The target is YbeY, a bacterial endoribonuclease. The site combines a strand, two nearby helical segments and the adjoining loops, and the binder is a nanobody. All structures are modelled, and every effect on binding is a computed judgement of the predicted interface rather than a measurement.

Target sequence: MVIHHQYITLPYPEEKLLEIAEKIYRAEKISLRKKTNLILCSDYYIRKLNRQYRDIDKATDVLSFEIGDSDLMGEIYISLERAKVQAKRFGITYDDEIIRLFVHGMFHLQGYDHQDDKEREVMERKERKYIKL

Starting nanobody: QVQLVESGGGSVQAGGSLRLSCAASGVLGNILVMGWFRQAPGKQREFVAAILLSRGIPYYADSVKGRFTITRDNAKNTMYLQMDSLKPEDTAVYYCNADQLRSNDSIKVYWGQGTQVTVSS

In silico complex, binder last:
Amino acid sequence: MVIHHQYITLPYPEEKLLEIAEKIYRAEKISLRKKTNLILCSDYYIRKLNRQYRDIDKATDVLSFEIGDSDLMGEIYISLERAKVQAKRFGITYDDEIIRLFVHGMFHLQGYDHQDDKEREVMERKERKYIKL
Amino acid sequence: QVQLVESGGGSVQAGGSLRLSCAASGVLGNILVMGWFRQAPGKQREFVAAILLSRGIPYYADSVKGRFTITRDNAKNTMYLQMDSLKPEDTAVYYCNADQLRSNDSIKVYWGQGTQVTVSS
């Protein structure tokens, strides 16, 4: 996993994210040759991304690009500012919210989704193995 | 699901022209961007051109600006790459791609199988 920063210097739980990524790779039998790019960013950056690529003028907490290349599983964008706000609202730690968003993005990159209740239940069950919620 | 099929590759002399096509089929709703990447032997896949479907805005890599033109035929669900003033360094397998919004936090990227372009000096 490769971690990138875009317009943000907030702290994040790097060691734990790397550990969880390794656990997911092993459990889901993902080739170690496939990279995952995690982009930690501001509300400004992810709003800019939404405007430029999605024609949507708002920030989101996480955005995943399932790429499916032989060398690149995909990219996960997390707004650390949004995570901070959401952690306070949910009554959980900032680090735990970042982990929750990261795990959510990781399962999107593997093709899971939540467009109906059945799909959402399956995806949430997978996610719960790696998060405290 | 989206399927992408490239065509129009081949061999040309330096200074020549080719037109690539990318035909899209399957479930085509919510495609945000279509584009072209290329991969030369021993190199990483690199961006060539893209078109943002909502506004029809094209984007180009610096190496192809002024020589390549990306267009779309909405009626045929087909994207084209007109390649003019071709150089030997344009030799590569050219891949069509598309970005489809699946949920509000998930985008899936689709790839074609690729078409070979060979430019001889």
């Amino acid at each position: 996993m490769v971690i990138h920063h875009q317009y943000i210097t907030l702290p994040y739980p790097e060691e734990k994210l790397l550990e969880i990524a390794e656990k997911i790779y092993r459990a889901e039998k993902i080739s170690l040759r496939k990279k995952t790019n995690l982009i930690l960013c501001s509300d400004y950056y992810i709003r800019k991304l939404n405007r430029q690529y999605r024609d949507i003028d708002k920030a989101t907490d996480v955005l995943s690009f399932e790429i499916g290349d032989s060398d690149l599983m995909g990219e996960i964008y997390i707004s650390l500012e949004r995570a901070k706000v959401q952690a306070k609202r949910f009554g959980i730690t900032y680090d735990d919210e970042i982990i929750r968003l990261f795990v959510h993005g990781m399962f999107h990159l593997q093709g899971y989704d939540h467009q109906d209740d059945k799909e959402r239940e399956v995806m949430e069950r997978k996610e719960r193995k790696y998060i405290k919620l | 699901q989206v399927q992408l099929v490239e065509s129009g590759g081949g061999s040309v002399q330096a200074g020549g022209s080719l037109r690539l096509s990318c035909a899209a089929s399957g479930v085509l709703g919510n495609i945000l961007v279509m584009g072209w990447f290329r991969q030369a032997p021993g190199k990483q896949r690199e961006f060539v051109a893209a078109i943002l479907l909502s506004r029809g805005i094209p984007y180009y890599a610096d190496s192809v600006k002024g020589r390549f033109t990306i267009t779309r035929d909405n009626a045929k669900n087909t994207m084209y790459l007109q390649m003019d003033s071709l150089k030997p360094e344009d030799t590569a397998v050219y891949y069509c791609n598309a970005d489809q919004l699946r949920s509000n936090d998930s985008i899936k990227v689709y790839w074609g199988q690729g078409t070979q372009v060979t430019v001889s000096s």

Residues are numbered sequentially along each chain, not by an antibody scheme. In the starting model, CDR3 residues D105, I107 and V109 pair their backbones with target S64 and E66. Binder D105 also hydrogen bonds to target H104, H108 and H114, while CDR1 rests against target Y53 and R54.

## Variant 1: S103N

S103N is predicted to be deleterious. In CDR3, S103 hydrogen bonds to target D113. The longer asparagine may not suit that geometry in the starting design, but the variant cannot be placed reliably on the target, so its contacts are unknown.

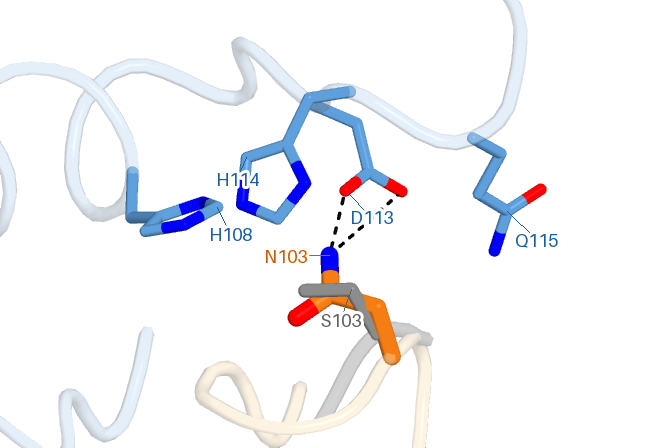
S103N, with the old side chain in gray, the new one in orange, and target H108, D113, H114 and Q115 in blue. Only one of the repeated predictions is pictured each time, with dashes for its possible hydrogen bonds; the text counts only contacts that most of the models share.

## Variant 2: L101R

The predicted effect of L101R is neutral. The CDR3 leucine only grazes target R54, whereas arginine lies against target I56, and binder V109 gains contact with target F65. These additions bring no evident advantage, and the starting design is retained.

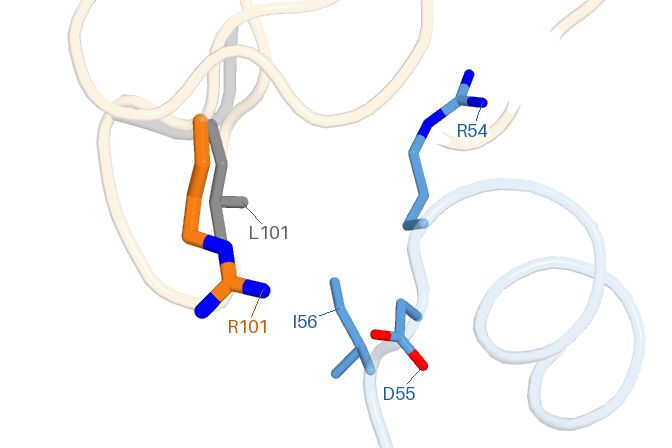
L101R beside target R54, D55 and I56.

## Variant 3: G29F/L52I/P58L

G29F/L52I/P58L is expected to be a weaker binder than the starting design. Neither G29 in CDR1 nor P58 in CDR2 contacts the target consistently, and L52 in CDR2 only brushes target Q52 and Y53. The variant has no dependable modelled position, and the contacts do not explain the loss.

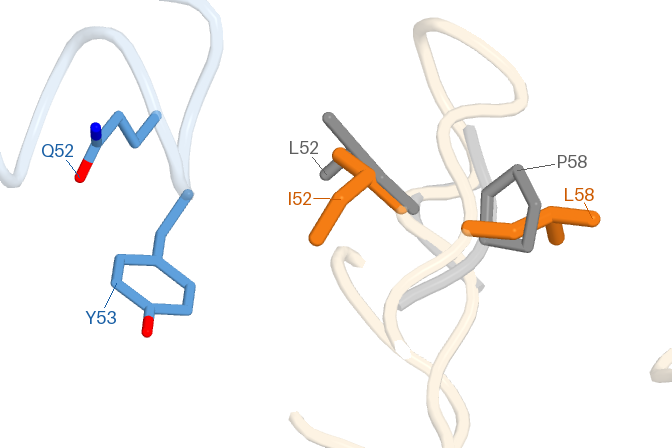
L52I and P58L superimposed on the earlier pose, near target Q52 and Y53.

## Variant 4: S103A

S103A is predicted to weaken binding, so the starting design remains the best design so far. Alanine lacks the hydroxyl that lets serine hydrogen bond to target D113. Losing that bond is a plausible cause, although the variant's placement is too uncertain to confirm it.

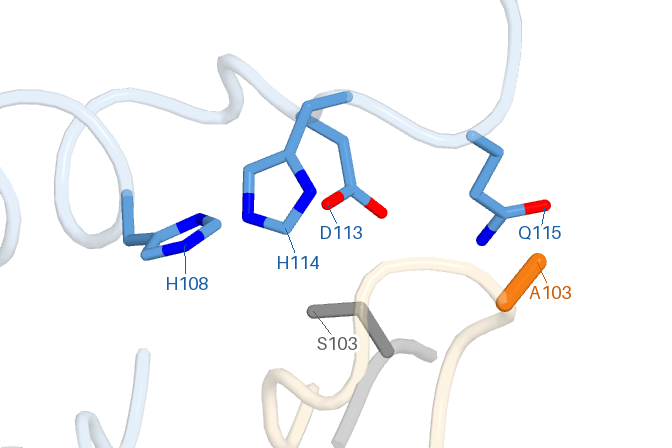
S103A superimposed on the earlier pose, near target H108, D113, H114 and Q115.

## Variant 5: R55K/S103N/S106Y

R55K/S103N/S106Y is expected to be a much stronger binder and becomes the best design so far. In CDR2, K55 preserves the salt bridge to target D55. In CDR3, N103 keeps the hydrogen bond to target D113 and adds both a bond and packing with target H114. Y106 rests on target H108 as serine does, but also packs against target D113 and hydrogen bonds to target E66. Meanwhile, binder R102 loses its salt bridge to target E66, and binder D105 loses its packing on target H108 and its bond to target H114.

Tyrosine's broad ring and polar tip appear well suited to this patch, but no substitution can be credited alone. S103N, unfavorable by itself, is either helped or outweighed by its companions.

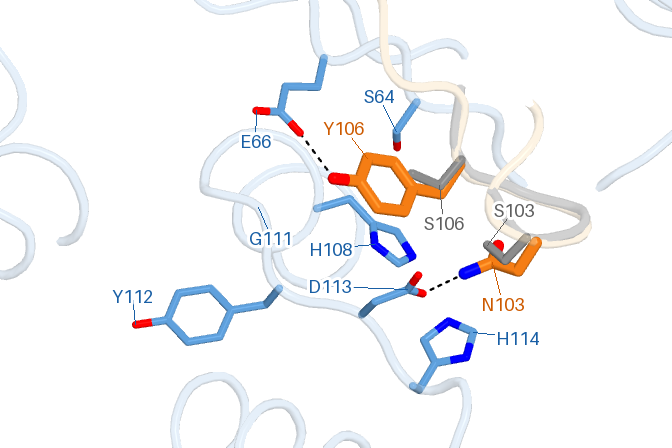
S106Y and S103N among target E66, H108, D113 and H114.

## Variant 6: D99L

D99L is predicted to be beneficial and is carried forward. At the start of CDR3, aspartate both hydrogen bonds to and packs against target Y53. Leucine keeps only the packing, and binder L101 now settles against target R54. A nonpolar side chain probably suits the aromatic ring better, because shielding a charge from water can cost more than one hydrogen bond repays.

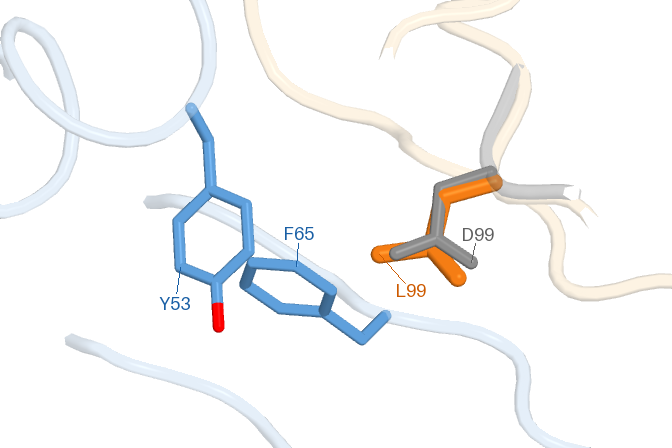
D99L beside target Y53 and F65.

## Variant 7: N104S

N104S leaves predicted binding essentially unchanged and is not adopted. Both residues at this CDR3 position hydrogen bond to target R54 through their backbone, which likely explains why shortening the side chain matters little.

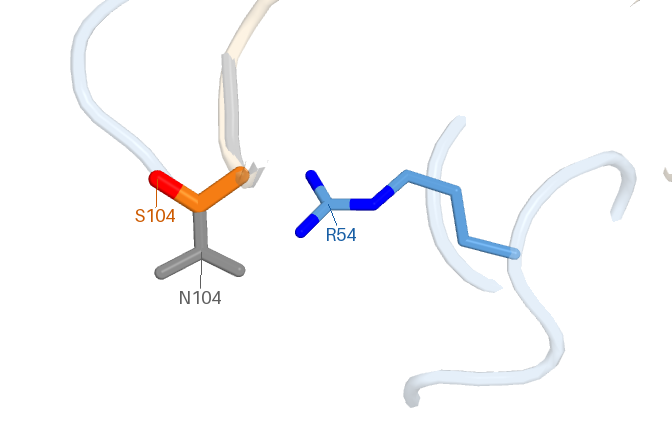
N104S beside target R54.

## Variant 8: L52N/N103Y/N104Y

Together, L52N/N103Y/N104Y are predicted to be deleterious and are dropped. Binder N52 gains a hydrogen bond to the backbone of target Q52, and Y104 retains the backbone bond to target R54. Y103 still lies against target H114 but loses asparagine's hydrogen bonds to target D113 and H114. That loss may be the cause, though it is not tested separately.

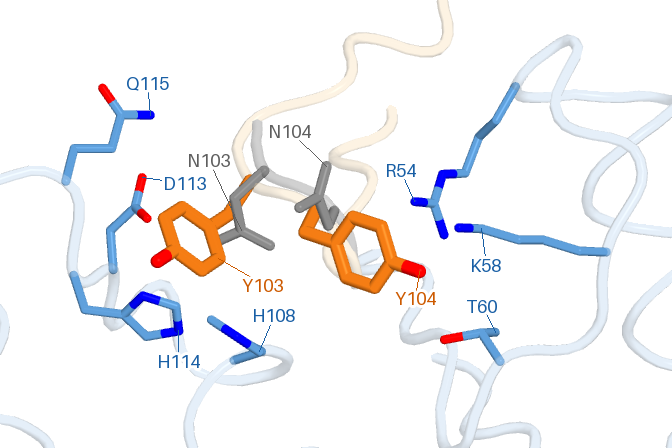
N103Y and N104Y near target R54, H108, D113 and H114.

## Variant 9: Y106H

With Y106H, the nanobody is expected to be a weaker binder, so tyrosine stays. Histidine keeps the bond to target E66 and the packing on target H108, and adds hydrogen bonds to target H108 and D113, but no longer packs against D113. Among other shifts, framework R45 loses its salt bridge to target D69, and framework W111 its bond to the backbone of target I67. The extra hydrogen bonds apparently fail to make up for the smaller ring and these more distant losses.

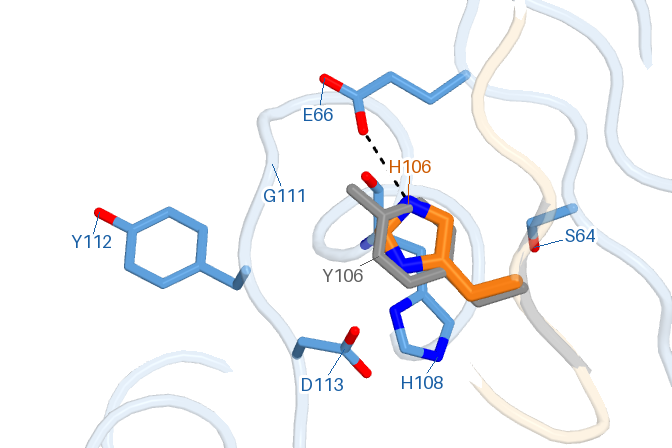
Y106H among target E66, H108 and D113.

## Variant 10: V33A/K55R/L101R

V33A/K55R/L101R is predicted to be beneficial, making this the best design so far. In CDR1, A33 gives up valine's packing on target Y53. The restored R55 makes no consistent contact, so the salt bridge to target D55 disappears, as does the one between binder R102 and target D113. R101 packs against target R54 as leucine does, but brings two positive charges close together. The contacts do not explain the gain, and L101R alone is predicted to be neutral in the starting design.

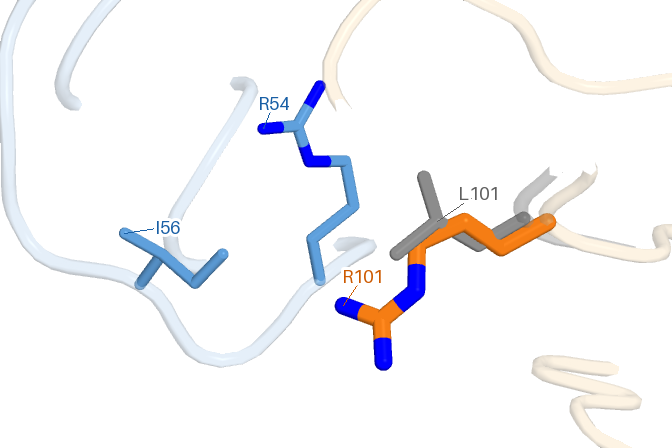
L101R beside target R54 and I56.

## Variant 11: L99F/D105Y/I107L

A weaker binder is expected from L99F/D105Y/I107L, which is not kept. Binder F99 touches target F65 as well as Y53, and L107 preserves the strand pairing while exchanging contact with target L63 for R54. Y105 keeps its backbone bond to target S64 but loses the hydrogen bonds to target H104, H108 and H114. A compact carboxylate probably fits this histidine cluster better than a bulky ring, although the other substitutions and the loss of the salt bridge from binder R45 to target D69 may contribute.

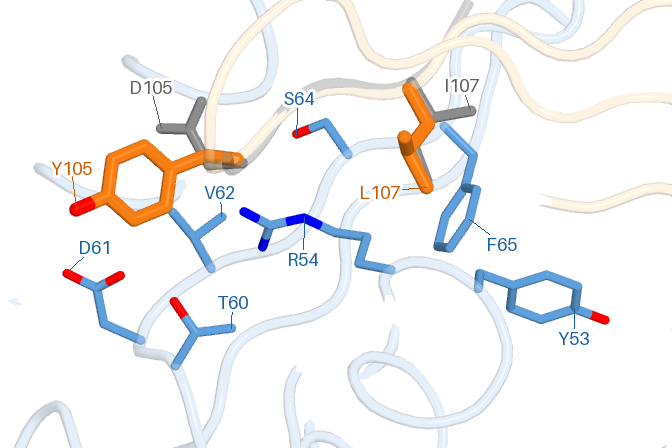
D105Y and I107L near target R54, V62, S64 and F65.

## Variant 12: L32W/R102L/N104M

L32W/R102L/N104M is predicted to be strongly deleterious and is discarded. In CDR1, W32 extends the packing on target Y53 to R54. In CDR3, L102 retains the backbone bond to target Q115, while M104 replaces glancing contacts with a backbone bond to target R54 and packing on target I56. Nothing in these contacts accounts for so large a loss. Removing a positive charge near the acidic target residues E66 and D113 is one possibility.

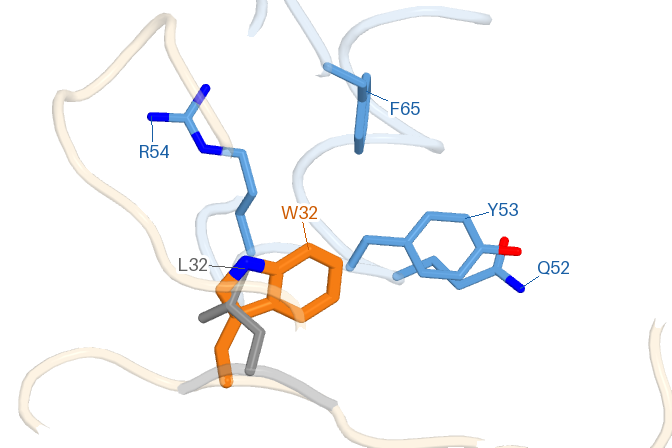
L32W beside target Q52, Y53, R54 and F65.

## Variant 13: R55H/R101V/D105M

R55H/R101V/D105M is expected to be a much weaker binder, leaving the best design so far unchanged. Before substitution, R55 has no stable target contact, R101 leans on target R54, and D105 bonds to the target's histidine cluster. Methionine cannot reproduce those carboxylate bonds, which makes D105M a likely contributor. However, the variant has no reliable pose, and the three effects cannot be separated.

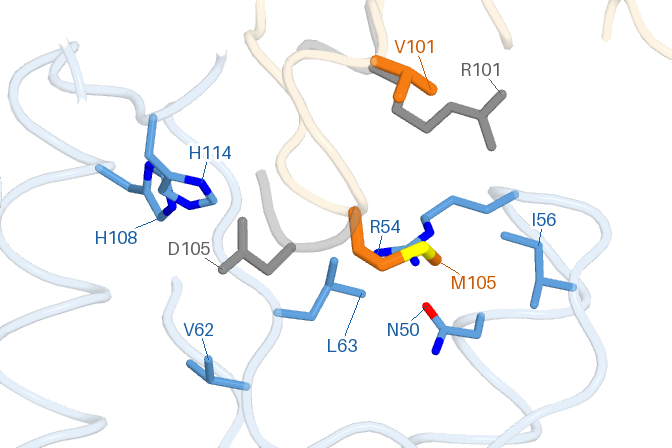
D105M and R101V superimposed on the earlier pose, near target R54, V62, H108 and H114.

## Variant 14: Y106N

Y106N alone is predicted to be highly deleterious, and tyrosine is again retained. Asparagine still touches target H108 and finds a hydrogen bond to target S64, but loses the bond to target E66 and the packing on target D113. Hydrogen bonds from binder N103 to target H114 and from binder W111 to target I67 also disappear. Together with Y106H, this suggests that the position needs tyrosine's size and reach as well as its polarity.

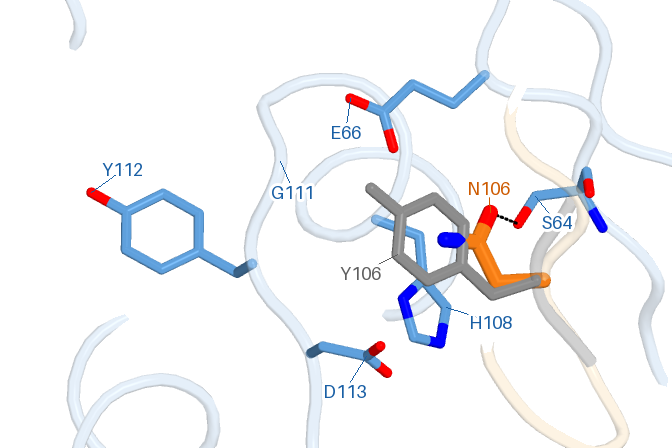
Y106N among target S64, E66, H108 and D113.

## Variant 15: D105G/Y106S/V109T

A far weaker binder is expected from D105G/Y106S/V109T, and it is not adopted. Glycine removes the side chain that engages the target histidines, and serine removes the ring that covers target H108 and D113. Threonine introduces a hydroxyl where V109 packs against target E66 and I67. Each change could plausibly loosen CDR3, but the modelled complex is too uncertain to show new contacts.

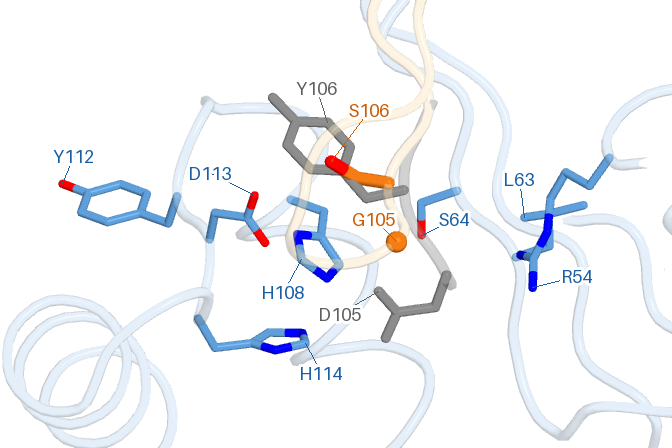
D105G and Y106S superimposed on the earlier pose, near target S64, H108, D113 and H114.

## The resulting design

The best design overall is variant 10, which differs from the start by V33A/D99L/L101R/S103N/S106Y, with position 55 back to arginine. Its interface is modelled with confidence, and it is expected to be a much stronger binder than the starting nanobody.

Final sequence: QVQLVESGGGSVQAGGSLRLSCAASGVLGNILAMGWFRQAPGKQREFVAAILLSRGIPYYADSVKGRFTITRDNAKNTMYLQMDSLKPEDTAVYYCNALQRRNNDYIKVYWGQGTQVTVSS

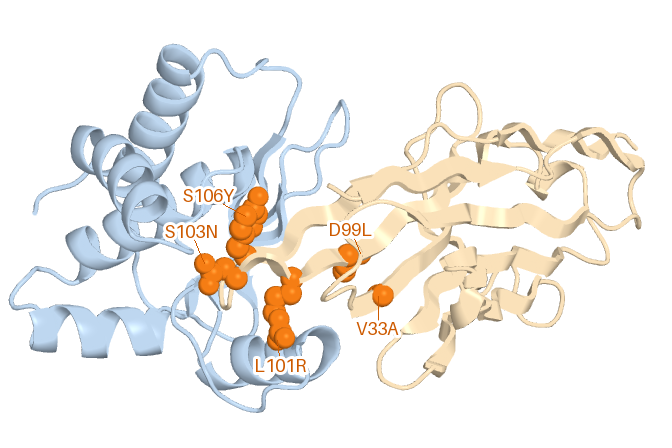
The final complex, with the target in pale blue, the binder in pale orange and the side chains that differ from the start as orange spheres.

## What the target wants

The predictions favor a CDR3 that pairs with the target strand at S64 and E66, with nonpolar I107 and V109 covering target L63, F65 and I67. Tyrosine at binder position 106, spanning target E66, H108 and D113, and leucine rather than aspartate at 99, against target Y53, both have support from single substitutions. Aspartate at 105 appears to suit the histidine cluster, though it is replaced only in combination with other changes. Position 103 seems to need a small polar side chain that bonds to target D113: serine in the starting design, or asparagine alongside Y106. Framework R45 and W111 extend the interface to target D69 and I67.

The predictions disfavor shrinking Y106, placing alanine at 103, and combinations that remove D105 or R102. They also caution against adding hydrogen bonds or bulk for their own sake, since several variants gain contacts yet are expected to bind more weakly.